Student: The target is an archaeal sulfurtransferase TusA family protein.

Target sequence: MSSNEVSTKVTHHLDVLGFYCPVPLHEMKKGLEQLKSGDVMQVIADDPETLHDIPMYLGRTDHILHDLINSSGEFTFIIEVSK

Starting minibinder sequence: SRELYERILAYLDRISEETFRRRARSFGEFMRSLPPEEARRVFELGLSEEGIEEAYNRLYDIFAPEFDGDPEVVALGAFHYAATAYRIAQLAQQ

Backbone model:
């Protein structure tokens, strides 16, 4: 199976471009709480601190960070909900 | 408290000047929303290593009504604001 199948399985999107920490983390946590195990949330952010804060938070949870893509200062996090 | 202080120094060492300016702008707006006595207290505590933990705790309590009271989010915001206050206080002493 290829990475294309992972991207086609994104079920939810969160756009937090232009927001500073801790707003992106707060919005991501709220979104994840409303989702079910197996849902996949894509988060798009541009605050550089999200590169540190989001993986650190997710490491303390059962959620799975599948991918983190930096495209010219826009960061995409692919997160699978696991409860 | 030494662990918090060391975390703040490490954070300040790794962030860019641009990131700090964004933090300082956000912090300044937040401080202007507070009663002047409370804002002054946060700045005074941020002037010293001994005061930084109390500054963090005060910021945590002020920040707690924000973000639905989520302790991890509030703590992250309080940490970044405490670090920002510390850096501003150091610069003011130059």

Tutor: All structures and binding effects here are inferred by computation, not observed.

Student: What does the first step, p.Asp70Glu, do to the binder?

Tutor: It ranks worse than the starting design, which stays the baseline. Asp70, in a binder loop, forms a salt bridge with the target's Lys29. Glutamate keeps the charge but reaches farther, and the variant has no reliably placed complex. Side-chain length may matter here.

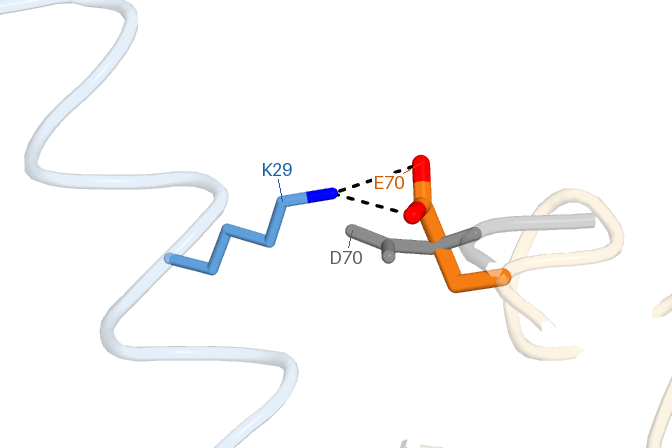
The p.Asp70Glu edit near target Lys29, with the old side chain gray, the new one orange and target residues blue. The close-ups each come from a single predicted structure, whose polar contacts are dashed; the text follows the consensus of the predictions, so the two can differ.

Student: What about p.Glu72Met, in helix 5?

Tutor: That also ranks lower. Glu72 pairs with the target's Lys29 and Arg60 and rests against its Tyr57. Methionine cannot form those salt bridges and may offer too little in exchange, though the model cannot position this variant with any certainty.

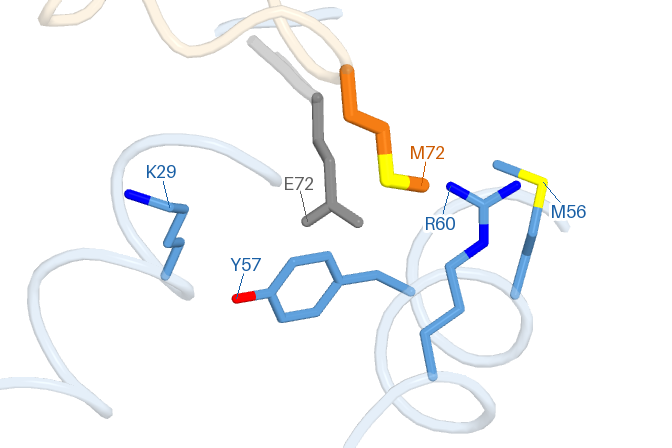
The p.Glu72Met edit with target Lys29, Met56, Tyr57 and Arg60.

Student: And p.Tyr11Trp together with p.Leu76Glu?

Tutor: The predicted effect is negative. In helix 1, Tyr11 lies against the target's Glu49, while Leu76 in helix 5 meets its Cys21, Pro22, Leu25 and Asp53. No dependable binding arrangement emerges for the variant. A carboxylate could be unwelcome among nonpolar groups and beside an aspartate, but the bulkier tryptophan could also be responsible.

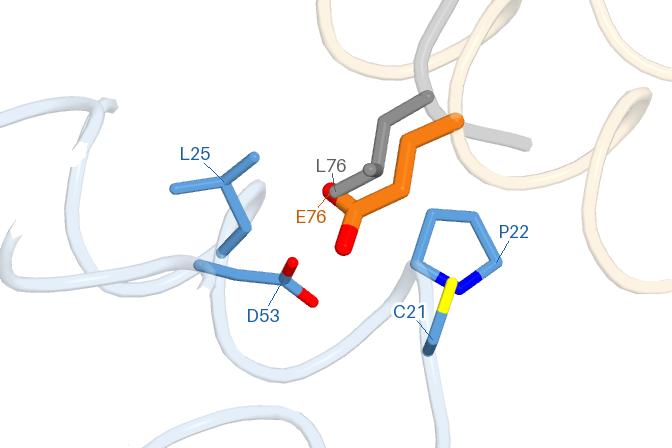
The p.Leu76Glu edit with target Cys21, Pro22, Leu25 and Asp53.

Student: How does p.Glu66Met with p.His80Arg fare?

Tutor: It ranks far better, and both edits enter the baseline. His80, in helix 5, touched only the target's Cys21. Arginine keeps that contact and extends its positive charge to form salt bridges with Glu49 and Asp53. In helix 4, Glu66 had no lasting target contact, and Met66 just grazes the target's His26.

Elsewhere, the binder's Tyr11 gains a hydrogen bond to Glu49 as Arg14 loses its salt bridge there, and Arg22 shifts toward the target's Asp46 and Pro48. Arginine's fit to the acidic patch is the likelier explanation, but this step cannot separate the edits.

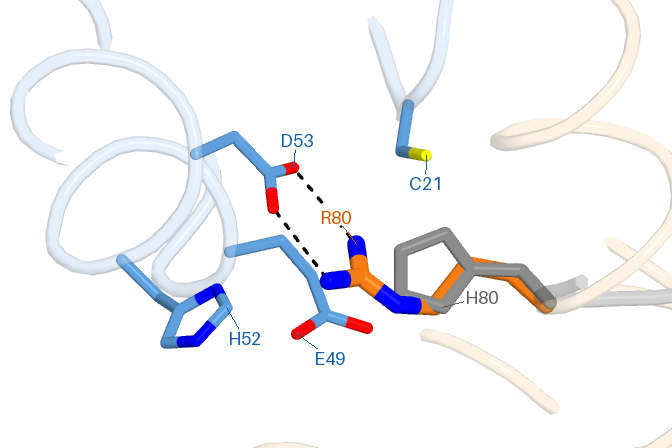
The p.His80Arg edit with target Cys21, Glu49, His52 and Asp53.

Student: What happens with p.Arg23Trp and p.Phe67Thr?

Tutor: By the model, this variant is much less likely to bind. In the baseline, Arg23 in helix 2 forms a salt bridge with the target's Glu49, and Phe67, in a loop, covers its Pro22, Val23 and His26. The edits remove a positive charge and a broad nonpolar face, and the complex becomes uncertain. Either loss might account for it.

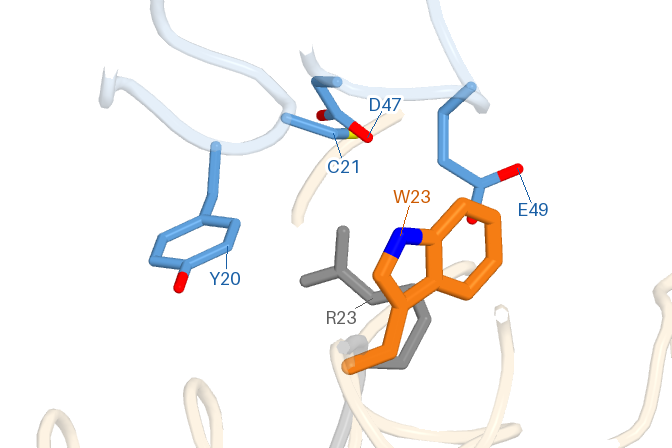
The p.Arg23Trp edit, laid onto the earlier design's pose, with target Tyr20, Cys21, Asp47 and Glu49.

Student: And p.Asp68His, in the same loop as Phe67?

Tutor: It ranks worse. Asp68 hydrogen-bonds to the target's His26, whereas histidine only brushes that residue. A small carboxylate seems the better partner for the target's ring, and a new hydrogen bond from the binder's Arg25 to the target's Tyr20 apparently does not compensate.

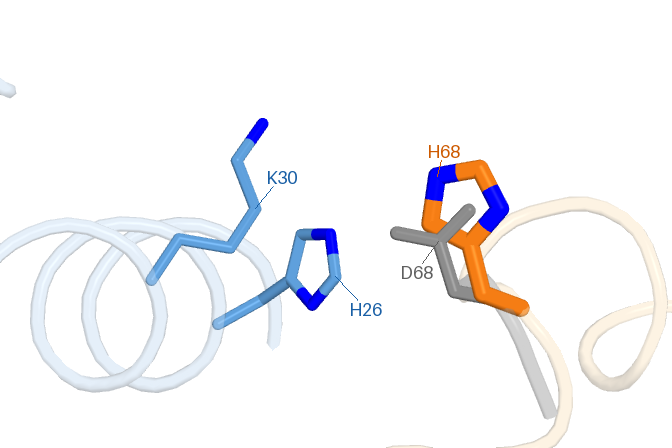
The p.Asp68His edit with target His26 and Lys30.

Student: What does p.Arg80Gln do?

Tutor: The design ranks far lower. Glutamine still touches the target's Cys21 and hydrogen-bonds to Glu49, but it is neutral, so the salt bridges to Glu49 and Asp53 disappear. Gains elsewhere, including a salt bridge from the binder's Arg23 to the target's Asp47, do not rescue it. This edit isolates Arg80 and suggests that its charge and reach matter greatly.

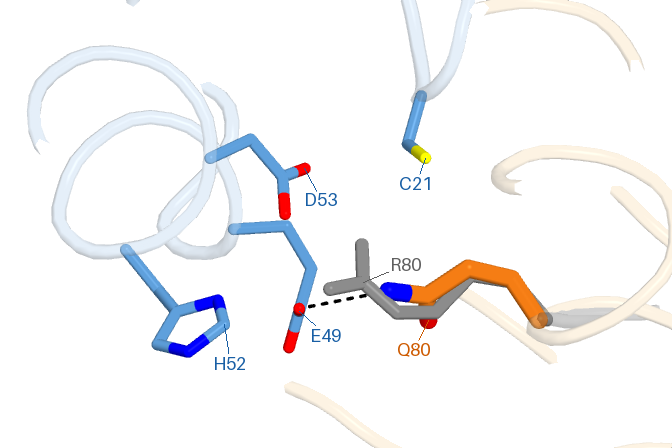
The p.Arg80Gln edit with target Cys21, Glu49, His52 and Asp53.

Student: How about p.Gly77Asp, also in helix 5?

Tutor: Its predicted effect is strongly negative. Gly77 makes only glancing contact with the target's Pro22, and with aspartate the model finds no convincing placement. Glycine's lack of a side chain may be what lets this helix lie close to the target.

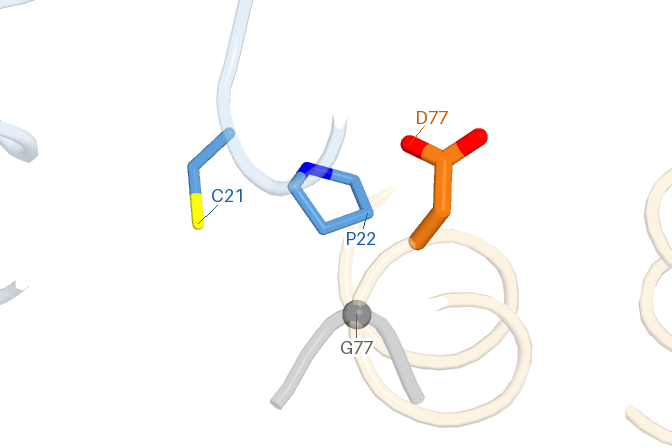
The p.Gly77Asp edit with target Cys21 and Pro22.

Student: And p.Leu47Met, in helix 3?

Tutor: That ranks better and is carried into the baseline. Neither leucine nor methionine holds a contact with the target, so the contacts do not explain the gain. An effect on the binder's own packing is conceivable.

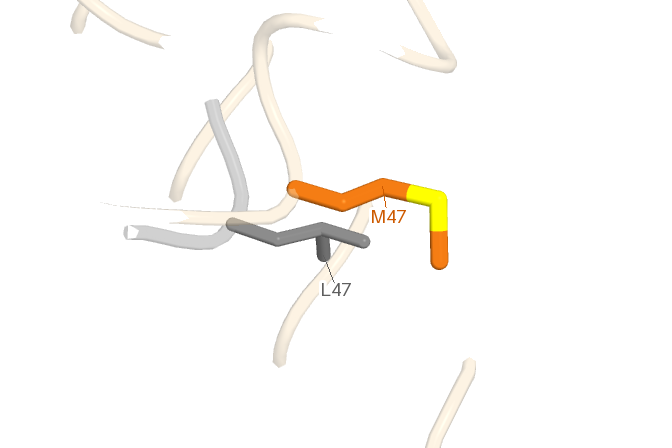
The p.Leu47Met edit, with no target residue close enough to be drawn.

Student: What comes of p.Ser26Gly, in helix 2?

Tutor: The model makes binding far less likely. Ser26 sits against the target's Tyr20, and the glycine variant cannot be placed reliably. Glycine removes the side chain and tends to loosen helices, so either the contact or the helix supporting it may suffer.

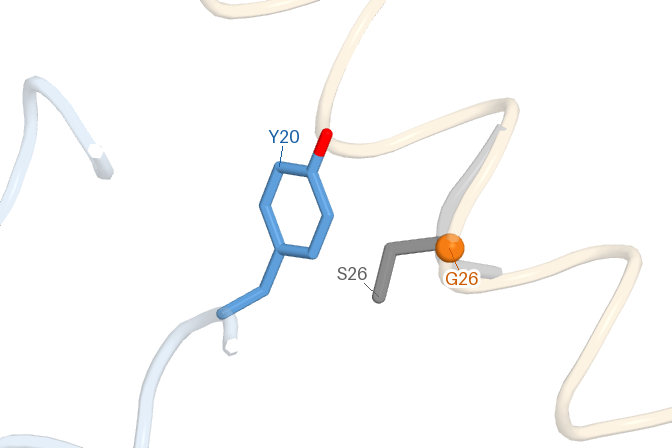
The p.Ser26Gly edit, laid onto the earlier design's pose, with target Tyr20.

Student: What if p.Arg80Leu is combined with p.Tyr81Leu?

Tutor: The pair ranks much worse. Leucine cannot replace Arg80's salt bridges to the target's Glu49 and Asp53, while its neighbor Tyr81 had only skimmed Cys21. The variant's position on the target is unresolved. Losing the charge fits the glutamine result, although the edit at 81 may contribute too.

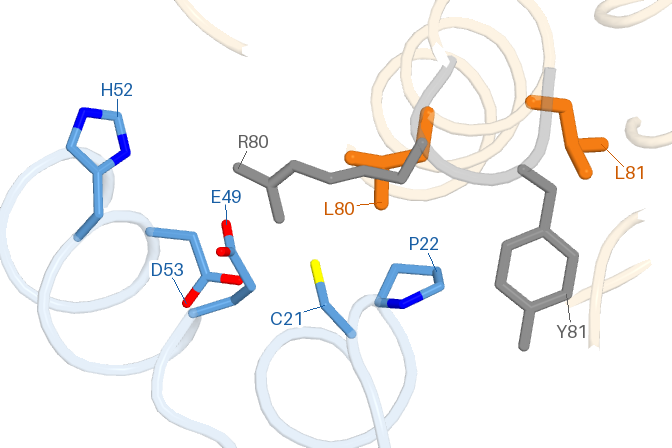
The p.Arg80Leu and p.Tyr81Leu edits with target Cys21, Pro22, Glu49, His52 and Asp53.

Student: How does p.Phe67Tyr compare with the baseline?

Tutor: It ranks much lower. Tyrosine meets the same target residues as phenylalanine, Pro22, Val23 and His26, while the binder's Arg23 stops resting against Glu49. That hardly explains so large a drop. Perhaps the added hydroxyl is poorly accommodated at a largely nonpolar site.

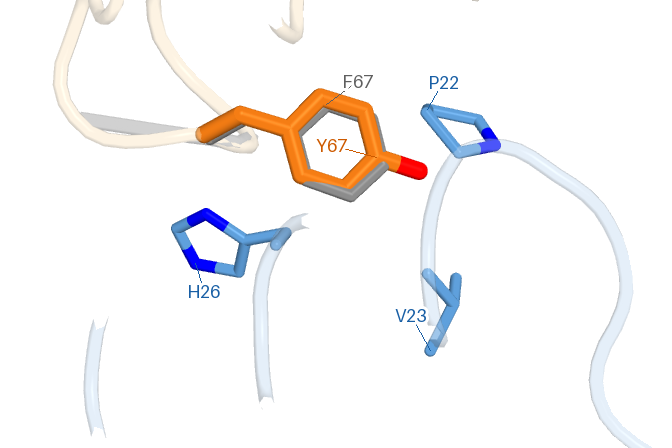
The p.Phe67Tyr edit with target Pro22, Val23 and His26.

Student: And p.Leu76Met?

Tutor: Here the predicted effect is sharply negative. In the baseline, Leu76 contacts the target's Cys21 and Asp53, and methionine reaches Pro22 and Leu25 as well. The binder's Arg23 also trades its packing against Glu49 for a hydrogen bond to the Cys21 backbone. Touching more of the target need not help, and leucine's compact, branched shape may simply fit better.

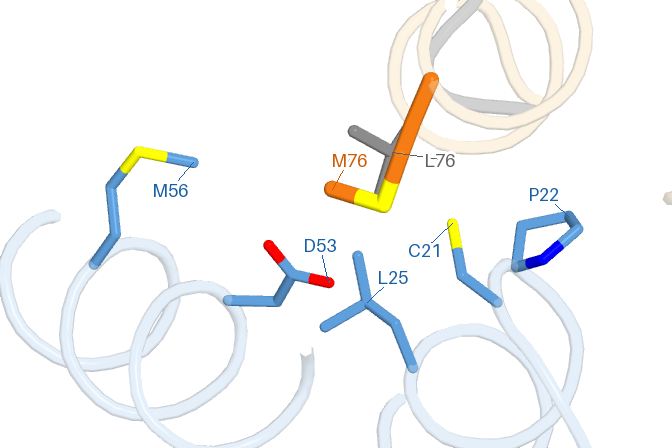
The p.Leu76Met edit with target Cys21, Pro22, Leu25, Asp53 and Met56.

Student: What does p.Asp70Ser do?

Tutor: It leaves the design far less likely to bind, by the model. Serine still touches the target's Lys29 but cannot form a salt bridge, and the binder's Glu72 loses its own bridge to that lysine. Since glutamate also ranks worse at 70, the position appears to need both a negative charge and a short side chain.

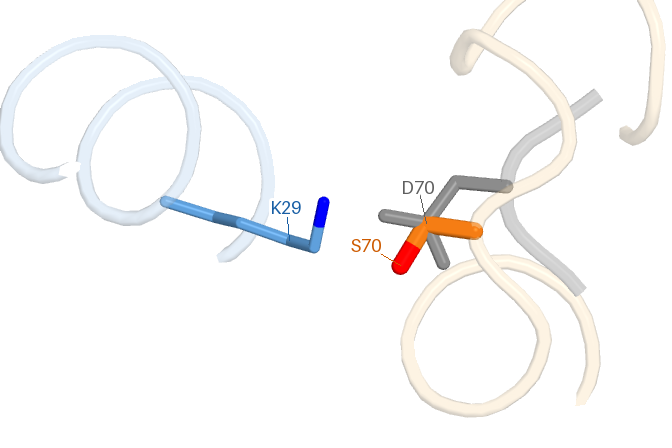
The p.Asp70Ser edit with target Lys29.

Student: What about p.Glu72Trp?

Tutor: The ranking is essentially unchanged, and the baseline keeps Glu72. Tryptophan gives up the salt bridges to the target's Lys29 and Arg60 and instead lies against Met56, Tyr57 and Arg60. Charge is therefore not indispensable in the predictions. A broad aromatic ring may repay the loss in a way that slender methionine does not.

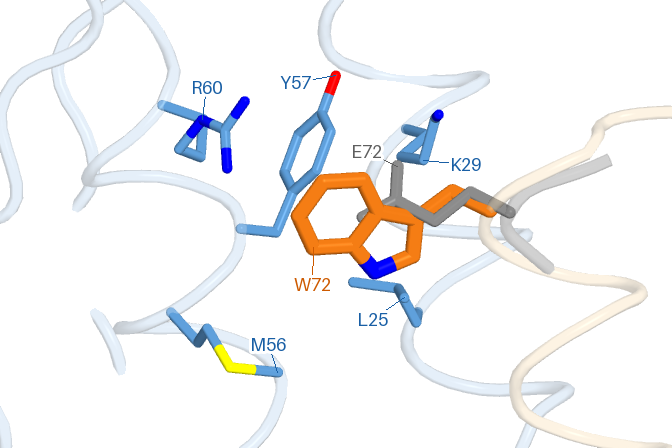
The p.Glu72Trp edit with target Leu25, Lys29, Met56, Tyr57 and Arg60.

Student: And p.Arg22His, in helix 2?

Tutor: It ranks higher and joins the baseline. Both arginine and histidine nestle against the target's Tyr20 and Pro48, so the partners alone do not reveal why. A compact ring may suit those two rings better than a long, flexible, charged chain.

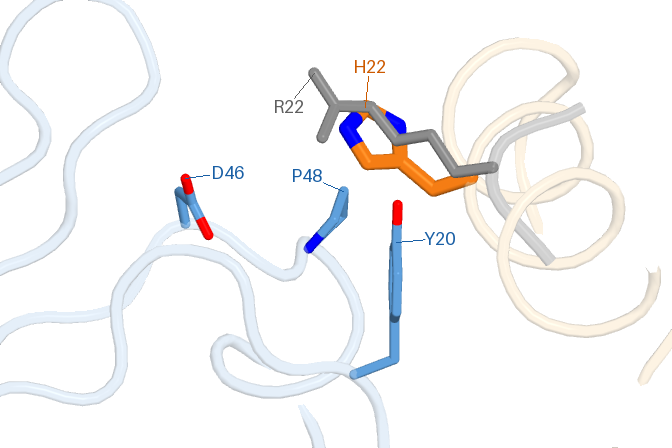
The p.Arg22His edit with target Tyr20, Asp46 and Pro48.

Student: How does p.Gly77Phe turn out?

Tutor: It ranks far worse. Where glycine scarcely met the target's Pro22, phenylalanine presses against Cys21, Pro22, Leu25 and Asp53, and the binder shifts. Its Phe63 and Met66 come against Pro22 and its Arg23 gains a salt bridge to Glu49, but Tyr11 and Thr19 lose their hold on that glutamate. Together with the aspartate result, this suggests too little room for a sizeable side chain, charged or nonpolar.

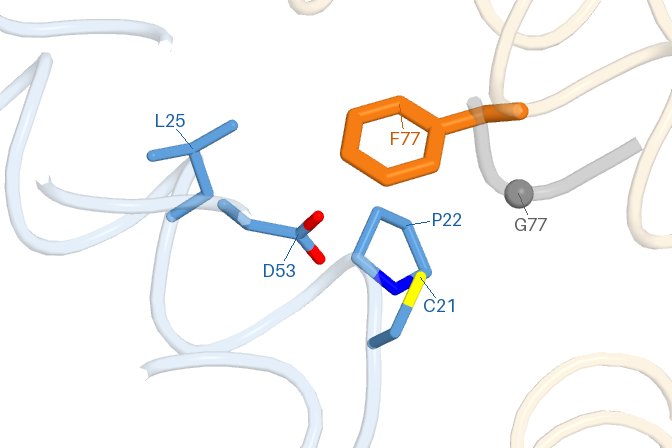
The p.Gly77Phe edit with target Cys21, Pro22, Leu25 and Asp53.

Student: Which design is best overall?

Tutor: The one carrying p.Arg22His, p.Leu47Met, p.Glu66Met and p.His80Arg. It ranks far better than the start, and its interface is predicted with confidence.

Final sequence: SRELYERILAYLDRISEETFRHRARSFGEFMRSLPPEEARRVFELGMSEEGIEEAYNRLYDIFAPMFDGDPEVVALGAFRYAATAYRIAQLAQQ

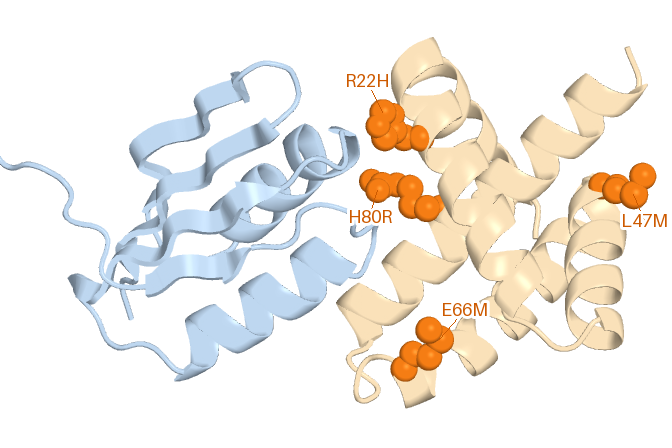
The whole final complex, with the target pale blue, the binder pale orange and side chains that differ from the start as orange spheres.

Student: So what does this target want from a binder?

Tutor: The predictions favor a long, positive side chain at binder position 80, where arginine spans the target's Glu49 and Asp53, with Tyr11, Thr19 and Arg23 also gathered around Glu49. The target's nonpolar stretch from Cys21 to Val23 is met by Phe67, Val73 and Leu76, with glycine at 77 apparently allowing a close approach.

In the binder's loop, they favor short acidic residues, Asp68 for the target's His26 and Asp70 for its Lys29. Position 72 accepts glutamate for salt bridges or tryptophan for packing. Against the target's Tyr20, they favor histidine at 22 and serine at 26, and away from the interface, methionine at 47.

They disfavor a neutral residue at 80, added bulk at 77 and glycine at 26. Even the conservative swaps to tyrosine at 67, glutamate at 70 and methionine at 76 rank worse, so shape seems to matter alongside chemistry.